Designing an antibody against a kringle domain of hepatocyte growth factor

The target is a kringle domain of human hepatocyte growth factor, the protein that signals through the MET receptor.

Target sequence: CIIGKGRSYKGTVSITKSGIKCQPWSSMIPHEHSFLPSSYRGKDLQENYCRNPRGEEGGPWCFTSNPEVRYEVCDIPQC

The binder is an antibody Fv, starting from: VH: EVQLVQSGAEVKKPGESLKISCKGSGYSFTDHWIGWVRQMPGKGLEWMGIILPDISLTRYSPSFQGQVTISADKSITTAYLQWSSLKASDTAMYYCARLEDSPPFFGYDLWGQGTLVTVSS VL: DIVMTQTPLSSPVTLGQPASISCRSSQSLLDMNGINHLSWLQQRPGQPPRLLIYEASNRASGVPDRFSGSGAGTDFTLKISRVEAEDVGVYYCMQLFQKPWTFGGGTKVEIK

Here is the predicted structure of the unmutated complex.
Amino acid sequence: CIIGKGRSYKGTVSITKSGIKCQPWSSMIPHEHSFLPSSYRGKDLQENYCRNPRGEEGGPWCFTSNPEVRYEVCDIPQC
Amino acid sequence: EVQLVQSGAEVKKPGESLKISCKGSGYSFTDHWIGWVRQMPGKGLEWMGIILPDISLTRYSPSFQGQVTISADKSITTAYLQWSSLKASDTAMYYCARLEDSPPFFGYDLWGQGTLVTVSS
Amino acid sequence: DIVMTQTPLSSPVTLGQPASISCRSSQSLLDMNGINHLSWLQQRPGQPPRLLIYEASNRASGVPDRFSGSGAGTDFTLKISRVEAEDVGVYYCMQLFQKPWTFGGGTKVEIK
Repeated sequence: CIIGKGRSYKGTVSITKSGIKCQPWSSMIPHEHSFLPSSYRGKDLQENYCRNPRGEEGGPWCFTSNPEVRYEVCDIPQC
Repeated sequence: EVQLVQSGAEVKKPGESLKISCKGSGYSFTDHWIGWVRQMPGKGLEWMGIILPDISLTRYSPSFQGQVTISADKSITTAYLQWSSLKASDTAMYYCARLEDSPPFFGYDLWGQGTLVTVSS
Repeated sequence: DIVMTQTPLSSPVTLGQPASISCRSSQSLLDMNGINHLSWLQQRPGQPPRLLIYEASNRASGVPDRFSGSGAGTDFTLKISRVEAEDVGVYYCMQLFQKPWTFGGGTKVEIK
């Protein structure tokens, strides 16, 4: 579960709300991005888990494995 | 103050090399891409390419591939645009710009003041 | 490459009157999430470009509400509801859908 915007979420959900598998944070395929694990130390950008490193309003999200959908929020319940 | 500050104007002759700079300050430099845009005198804007300084990941417009080198030194929060041999047709204003890609935003939200490069024989 | 076509090339406008600028792309800029990857930039005389509108219709921070963007797919419009003297300059559309990213040819807004 998440608290607030899920800025501290460190669970293992790796699927978006519409069911798309998340792209790994360390990968640039299919989507090139600036959210590297090395740039966001302490934000746990591990594997392809949903995260909210900048505290966006929609909660934890990920870049998606579908090249036509750059990112999507994940459906993680509030605590 | 979040800003991109570019190096000063240059007057060069054909065949000379040149490296111009773009220093970012007031924000986390390694969290953002830096792009380069050319504006020839009296003309519109042309996207030249982009770099992610943290890992030096660089992408070029096909029109500029092999014509310029884009690089960065993250330890001094600076990106560079470089020519090994200038041509008169390189005379233009060159802008650097920061790409913000944090969802939901995707766009060039911060621009440097420009560096005028004049190449004349 | 996606070709961006702007009309008109020049838009002389009386102070306080509206201006409308059109941008057309050679292919759709709409992604599967319903986002149109089109930005509008303003370049005042002697200044660098400034982001006005991102994703076709969202005003960037600090941009007055007299600027509005609309459109989808291949056809986009920037409107200035009441042109002020500070709005003089060249306006560019830019697509961020497919690299290489490309600009329209620009529209000069000037006071007549």

The site is mostly loops. One stretch of the target runs from Met28 to Tyr40, and the rest offers basic Arg54 and Arg70, acidic Glu56 and Glu68, and aromatic Trp61 and Tyr71. Binder residues are marked heavy or light, and numbering runs sequentially along each chain instead of following an antibody scheme.

Every structure, gain, loss and tie here is computed, not measured. Each step makes replacements in the incumbent, the best design so far.

Could heavy H32Y with heavy F106Y weaken the interaction with the target?

Result: Unlikely; predicted binding stays similar, and the starting design remains the incumbent. Heavy Tyr32 rests against target Arg54, which the histidine only grazes, but heavy Tyr106 gives up the phenylalanine's contact with target Arg70. The changes may offset each other.

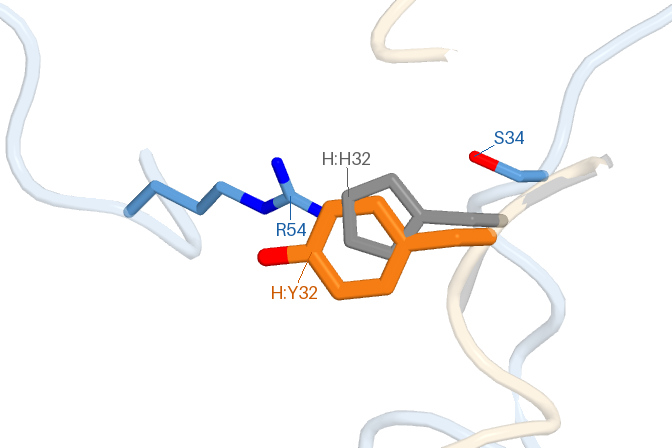
Heavy H32Y beside target Ser34 and Arg54, with the old side chain gray, the new one orange and target residues blue. In every panel, a dashed line is a polar contact in that particular model; a bond that most other predictions lack is treated as absent in the text.

Is binding enhanced by heavy S102Y with light M32L?

Result: No, it is predicted to be essentially unaltered, and neither is kept. Heavy Tyr102 adds a hydrogen bond to the target Arg54 backbone, and light Leu32 reaches target Val69. Meanwhile, heavy Asp101 loses its hydrogen bonding to target Ser34, so the added bulk seems only to trade contacts.

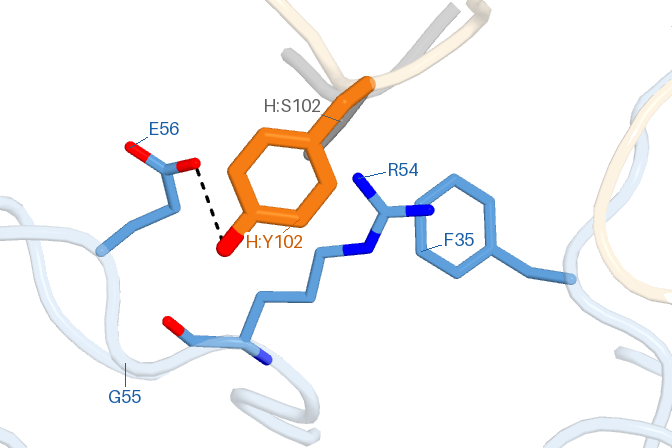
Heavy S102Y with target Phe35, Arg54, Gly55 and Glu56.

What do heavy E100D and heavy F106G do to affinity?

Result: They probably reduce predicted affinity, so the incumbent stays. The shorter acid keeps its salt bridge to target Arg54, but glycine has no ring to lay against target Arg70. It may also loosen the loop, where heavy Pro103 loses target Phe35.

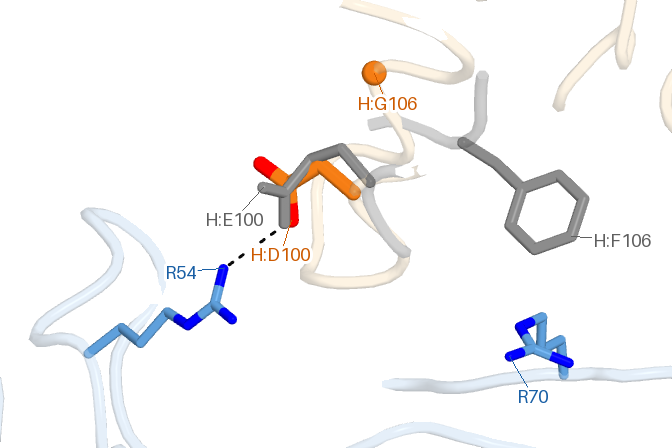
Heavy E100D and F106G with target Arg54 and Arg70.

Would heavy D31Q, W33F and F106Y hurt how this binder sticks?

Result: No, they are predicted to help, and all three enter the incumbent. Heavy Gln31, longer than aspartate and uncharged, adds a hydrogen bond to the target Ser39 backbone. Heavy Phe33 sits against target His33 and Ser34, whereas tryptophan covers target Glu32 and His33. Heavy Tyr106 makes no lasting contact, which points toward the other two replacements without isolating either.

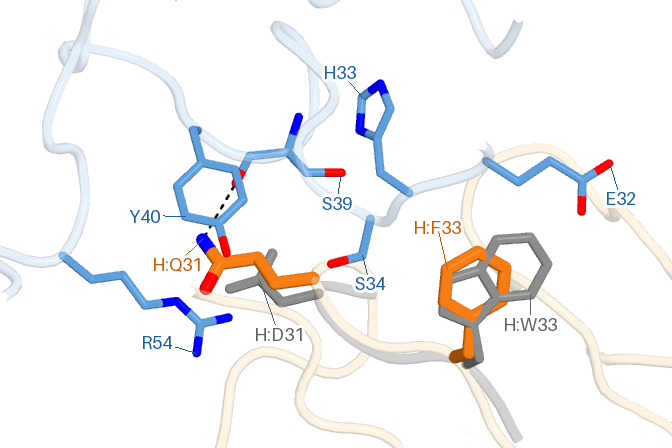
Heavy D31Q and W33F with target Glu32, His33, Ser34, Ser39 and Tyr40.

Is heavy Q31E with heavy F33W predicted to strengthen or weaken binding?

Result: Predicted to weaken it, and both are dropped. Glutamate matches glutamine in length but lacks its amide hydrogen-bond donor, and the bond to the target Ser39 backbone disappears. Tryptophan shifts from target Ser34 back to Glu32. Either change could be responsible.

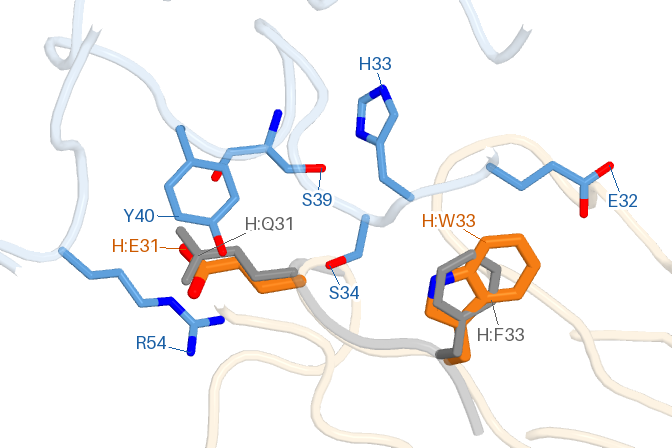
Heavy Q31E and F33W with target Glu32, His33, Ser34, Ser39 and Tyr40.

What is your estimate: does heavy D54E with light D31E improve, impair or maintain binding?

Result: It improves predicted binding, and both are carried forward. Light Glu31 lies along target Glu68, Val69 and Arg70 and hydrogen bonds to that arginine's backbone, where aspartate hardly reaches the target. Heavy Glu54 keeps target Leu36 and Ser38 but loses the bond to Ser39. The light chain's extra reach is the more visible explanation, though it is not tested alone.

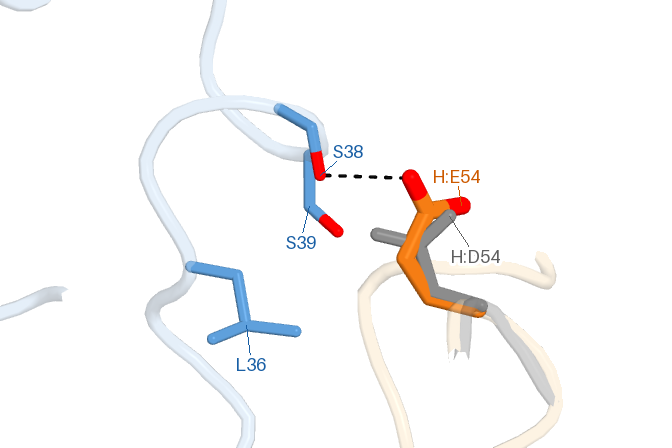
Heavy D54E with target Leu36, Ser38 and Ser39.

Could heavy Q31I with heavy D101Q weaken the interaction?

Result: Yes, the modelled interaction is far weaker, and the incumbent stands. Heavy Ile31 still touches target Ser39 and Tyr40, but its side chain cannot hydrogen bond. Heavy Gln101 keeps its bonding to target Ser34 yet forfeits the salt bridge to target Arg70. Filling the space apparently does not make up for the lost polar interactions.

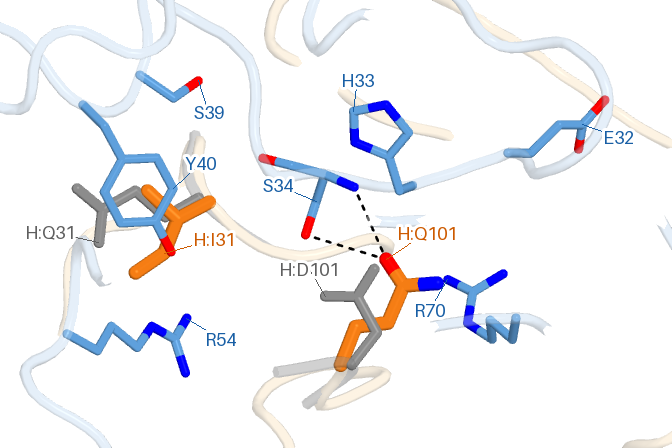
Heavy Q31I and D101Q with target Ser34, Ser39, Tyr40 and Arg70.

Is binding enhanced by heavy E100D with heavy P104D?

Result: Yes, it is predicted to be enhanced, and this becomes the incumbent. Heavy Asp104 settles against target Tyr71, which proline only brushes. Heavy Asp100 lets go of target Arg54, while heavy Asp101 gives up its bonds to target Ser34 and engages that arginine. Removing proline may let the loop resettle, and extra negative charge may suit the target's arginines.

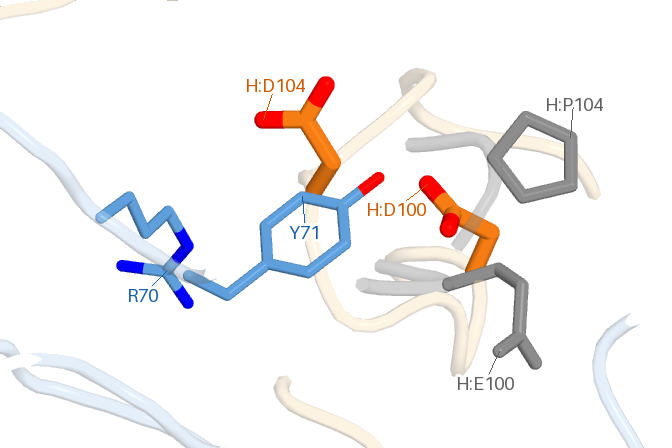
Heavy P104D and E100D with target Arg70 and Tyr71, the old binder laid onto the new pose.

Forgive a basic question, but what do heavy D101Y and S102Y do to affinity?

Result: They reduce computed affinity and are discarded. Heavy Tyr102 gains contact with target Phe63, Arg70 and Tyr71, and heavy Tyr101 leans on target Arg70. However, the salt bridge from heavy Asp101 to target Arg54 is gone. Although heavy Asp100 takes over that arginine, the new rings seem a poor exchange for the acid.

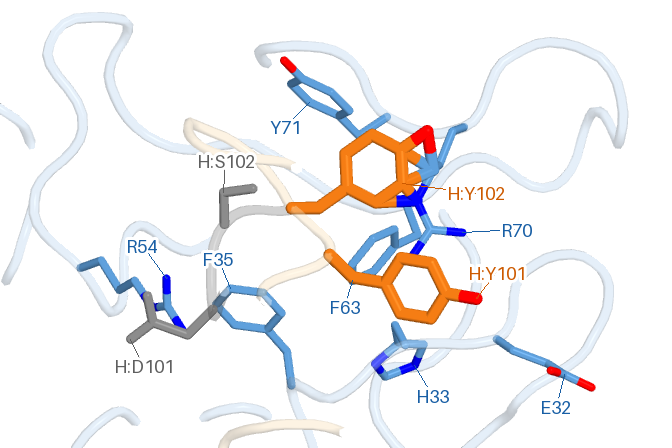
Heavy S102Y and D101Y with target Phe35, Arg54, Phe63, Arg70 and Tyr71.

Would light M32L on its own hurt how the binder sticks?

Result: No real effect is predicted, so methionine stays. Both side chains rest on target Glu68, suggesting that this position accepts either of these similarly sized nonpolar groups.

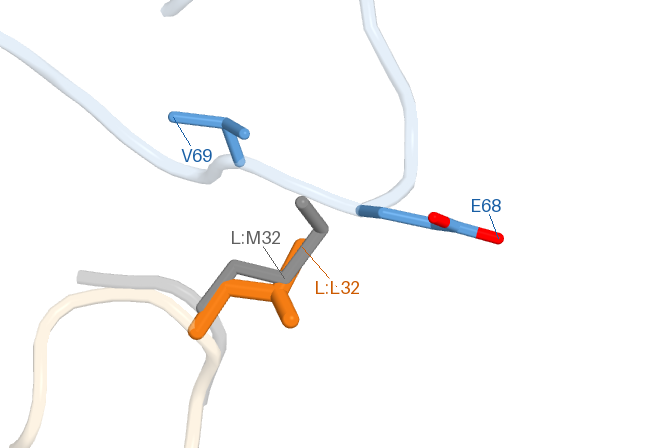
Light M32L with target Glu68 and Val69.

Are heavy F33S, D101G and P103I predicted to strengthen or weaken binding?

Result: Predicted to weaken it greatly, and none is kept. Heavy Ser33 loses the ring's contact with target His33, and heavy Gly101 retains only a backbone bond to target Arg54. Heavy Ile103 meets target Trp61 and Tyr71 but misses Phe35 and Phe63, which proline reaches. Charge and fit suffer together, so the cost cannot be apportioned.

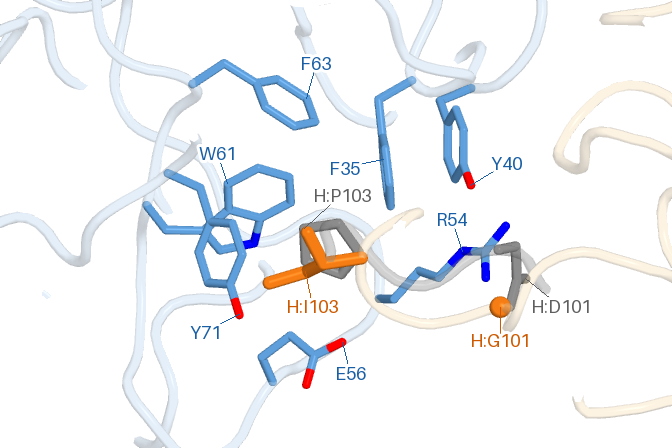
Heavy P103I and D101G with target Phe35, Arg54, Trp61, Phe63 and Tyr71.

Would you expect heavy E54D with heavy D104T to improve, impair or maintain binding?

Result: It sharply impairs predicted binding, and the incumbent holds. Heavy Asp54 regains a hydrogen bond to target Ser39, heavy Thr104 still touches target Tyr71, and heavy Asp101 turns toward target Ser34 and Arg70. These contacts do not explain so large a drop. The lost charge at heavy position 104 is one possible cause.

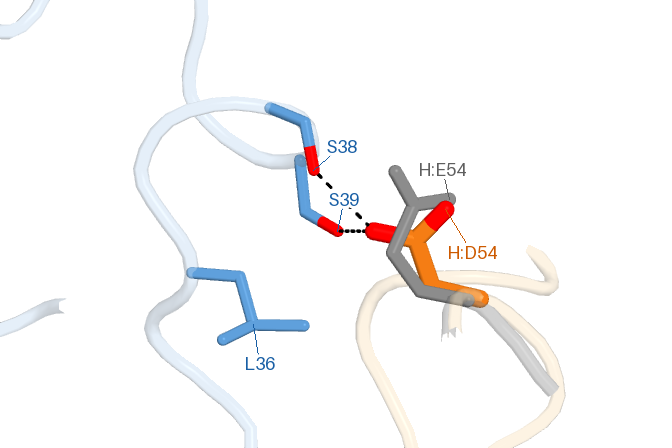
Heavy E54D with target Leu36, Ser38 and Ser39.

Could heavy D101V with heavy S102F weaken the interaction?

Result: Yes, it is expected to be far weaker, and both are rejected. Heavy Phe102 spreads over target Phe35, Arg54, Glu56 and Trp61, but heavy Val101 loses the salt bridge and scarcely meets the target. Every variant lacking heavy Asp101 fares worse, which suggests that its charge matters, although it is never replaced alone.

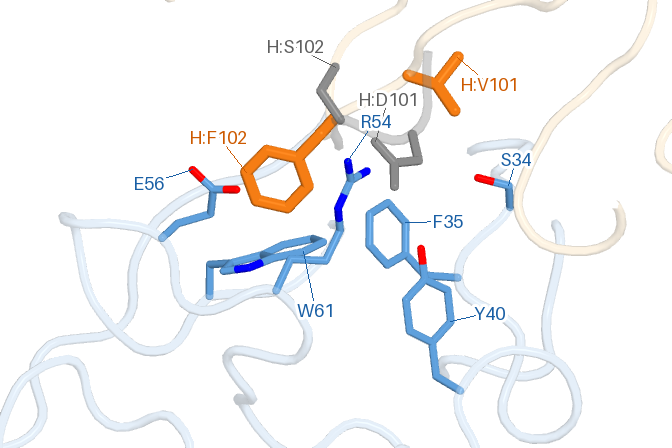
Heavy S102F and D101V with target Ser34, Phe35, Arg54, Glu56 and Trp61.

Is binding enhanced by heavy H32Y alone?

Result: Yes, slightly, by prediction, and it joins the incumbent. The larger ring lies against target Arg54, a common pairing of aromatic and cationic groups. Heavy Asp100 now bridges to that arginine, while heavy Asp101 leaves it and bonds to target Ser34. The tie in the first step came with heavy F106Y and different neighbors, so this small benefit may depend on context.

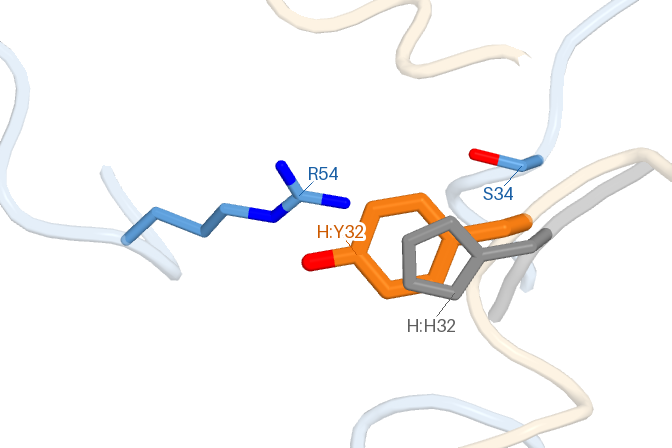
Heavy H32Y with target Ser34 and Arg54.

What does light I35K do to affinity?

Result: It leaves modelled affinity about where it was, and isoleucine stays. Lysine also rests on target Tyr71, presumably through its hydrocarbon stem, and its charge finds no partner on the target.

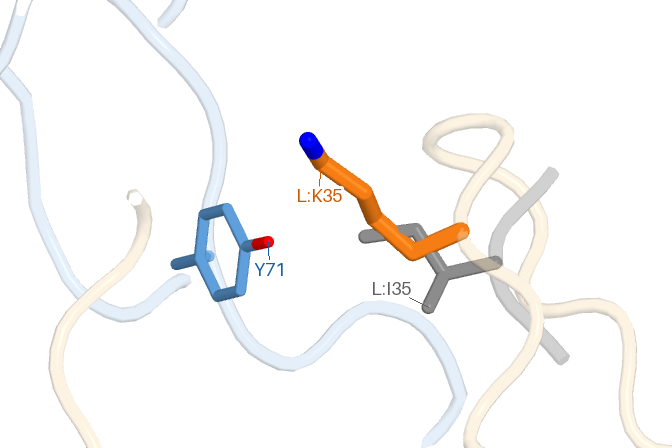
Light I35K with target Tyr71.

Would heavy F33H hurt how the binder sticks?

Result: Yes, it is predicted to hurt, so phenylalanine stays. Both rings touch target His33 and Ser34, so the contacts alone give no explanation. Histidine is smaller and more polar, and may fill the space less well or cost more to bury.

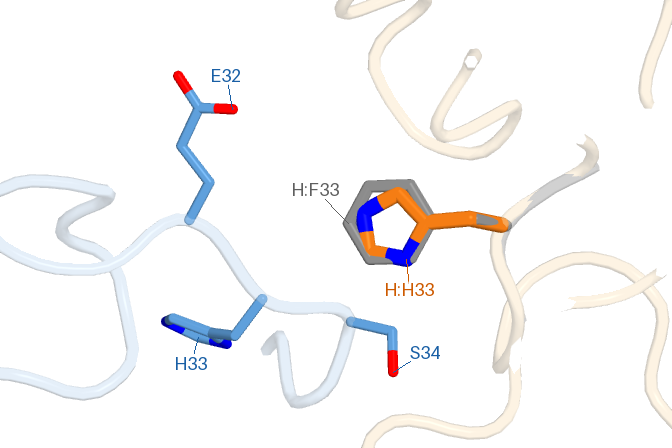
Heavy F33H with target Glu32, His33 and Ser34.

Are heavy P103S, light E31T and light I35Y predicted to strengthen or weaken binding?

Result: Predicted to weaken it, leaving the incumbent in place. Heavy Ser103 adds a hydrogen bond to target Trp61, and light Tyr35 adds one to target Tyr71, but light Thr31 no longer reaches target Arg70. That loss, or the loss of proline's rigidity, may outweigh the new bonds.

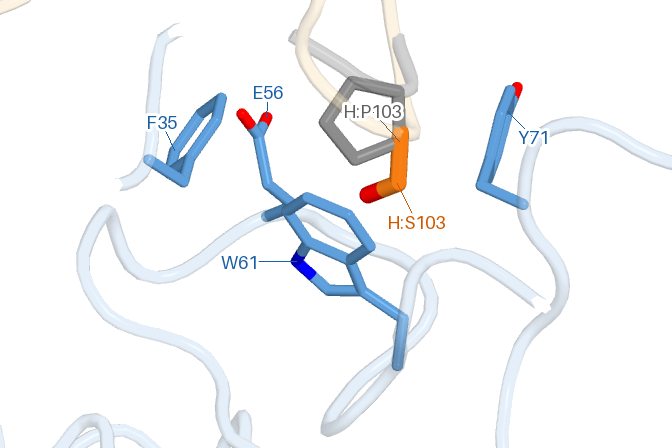
Heavy P103S with target Phe35, Glu56, Trp61 and Tyr71.

The best design overall is therefore the incumbent formed when heavy H32Y is added alone. It carries heavy D31Q, H32Y, W33F, D54E, E100D, P104D and F106Y with light D31E, and its predicted binding is far better than that of the start, with a confidently modelled interface.

Final sequences: VH: EVQLVQSGAEVKKPGESLKISCKGSGYSFTQYFIGWVRQMPGKGLEWMGIILPEISLTRYSPSFQGQVTISADKSITTAYLQWSSLKASDTAMYYCARLDDSPDFYGYDLWGQGTLVTVSS VL: DIVMTQTPLSSPVTLGQPASISCRSSQSLLEMNGINHLSWLQQRPGQPPRLLIYEASNRASGVPDRFSGSGAGTDFTLKISRVEAEDVGVYYCMQLFQKPWTFGGGTKVEIK

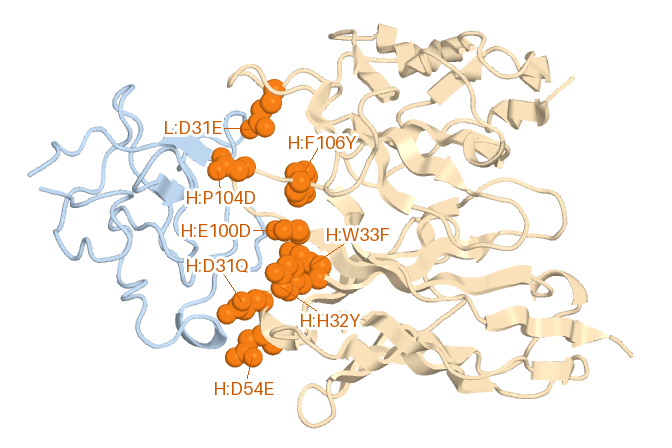
The whole final complex, with the target pale blue, the binder pale orange and side chains that differ from the start as orange spheres.

What, then, does this target want? The predictions favor acids facing its arginines: heavy Asp100 at target Arg54, heavy Asp101 at target Arg70 and Ser34, and light Glu31 with enough length to reach the target Arg70 backbone. Heavy Asp104 also belongs to the favored combination, though it ends up near the like charge of target Glu56 and its role is uncertain.

They also favor an amide at heavy 31 for the target Ser39 backbone, phenylalanine at heavy 33 against target His33 and Ser34, proline at heavy 103 against target Trp61 and Tyr71, and, slightly, tyrosine at heavy 32 on target Arg54. Around these, heavy Glu54 bonds to target Ser38. Heavy Ile55 and Leu57 cover target Met28, while heavy Arg59 and light Lys99 pair with target Glu32, though no step tests those four. Light 32 and 35 tolerate the single replacements tried.

The predictions argue against a small or polar side chain at heavy 33, and against combinations that remove the acid at heavy 101 or 104 or the proline at heavy 103. Nor do they reward a large ring at heavy 102, which touches more of the target without ever appearing in a better design.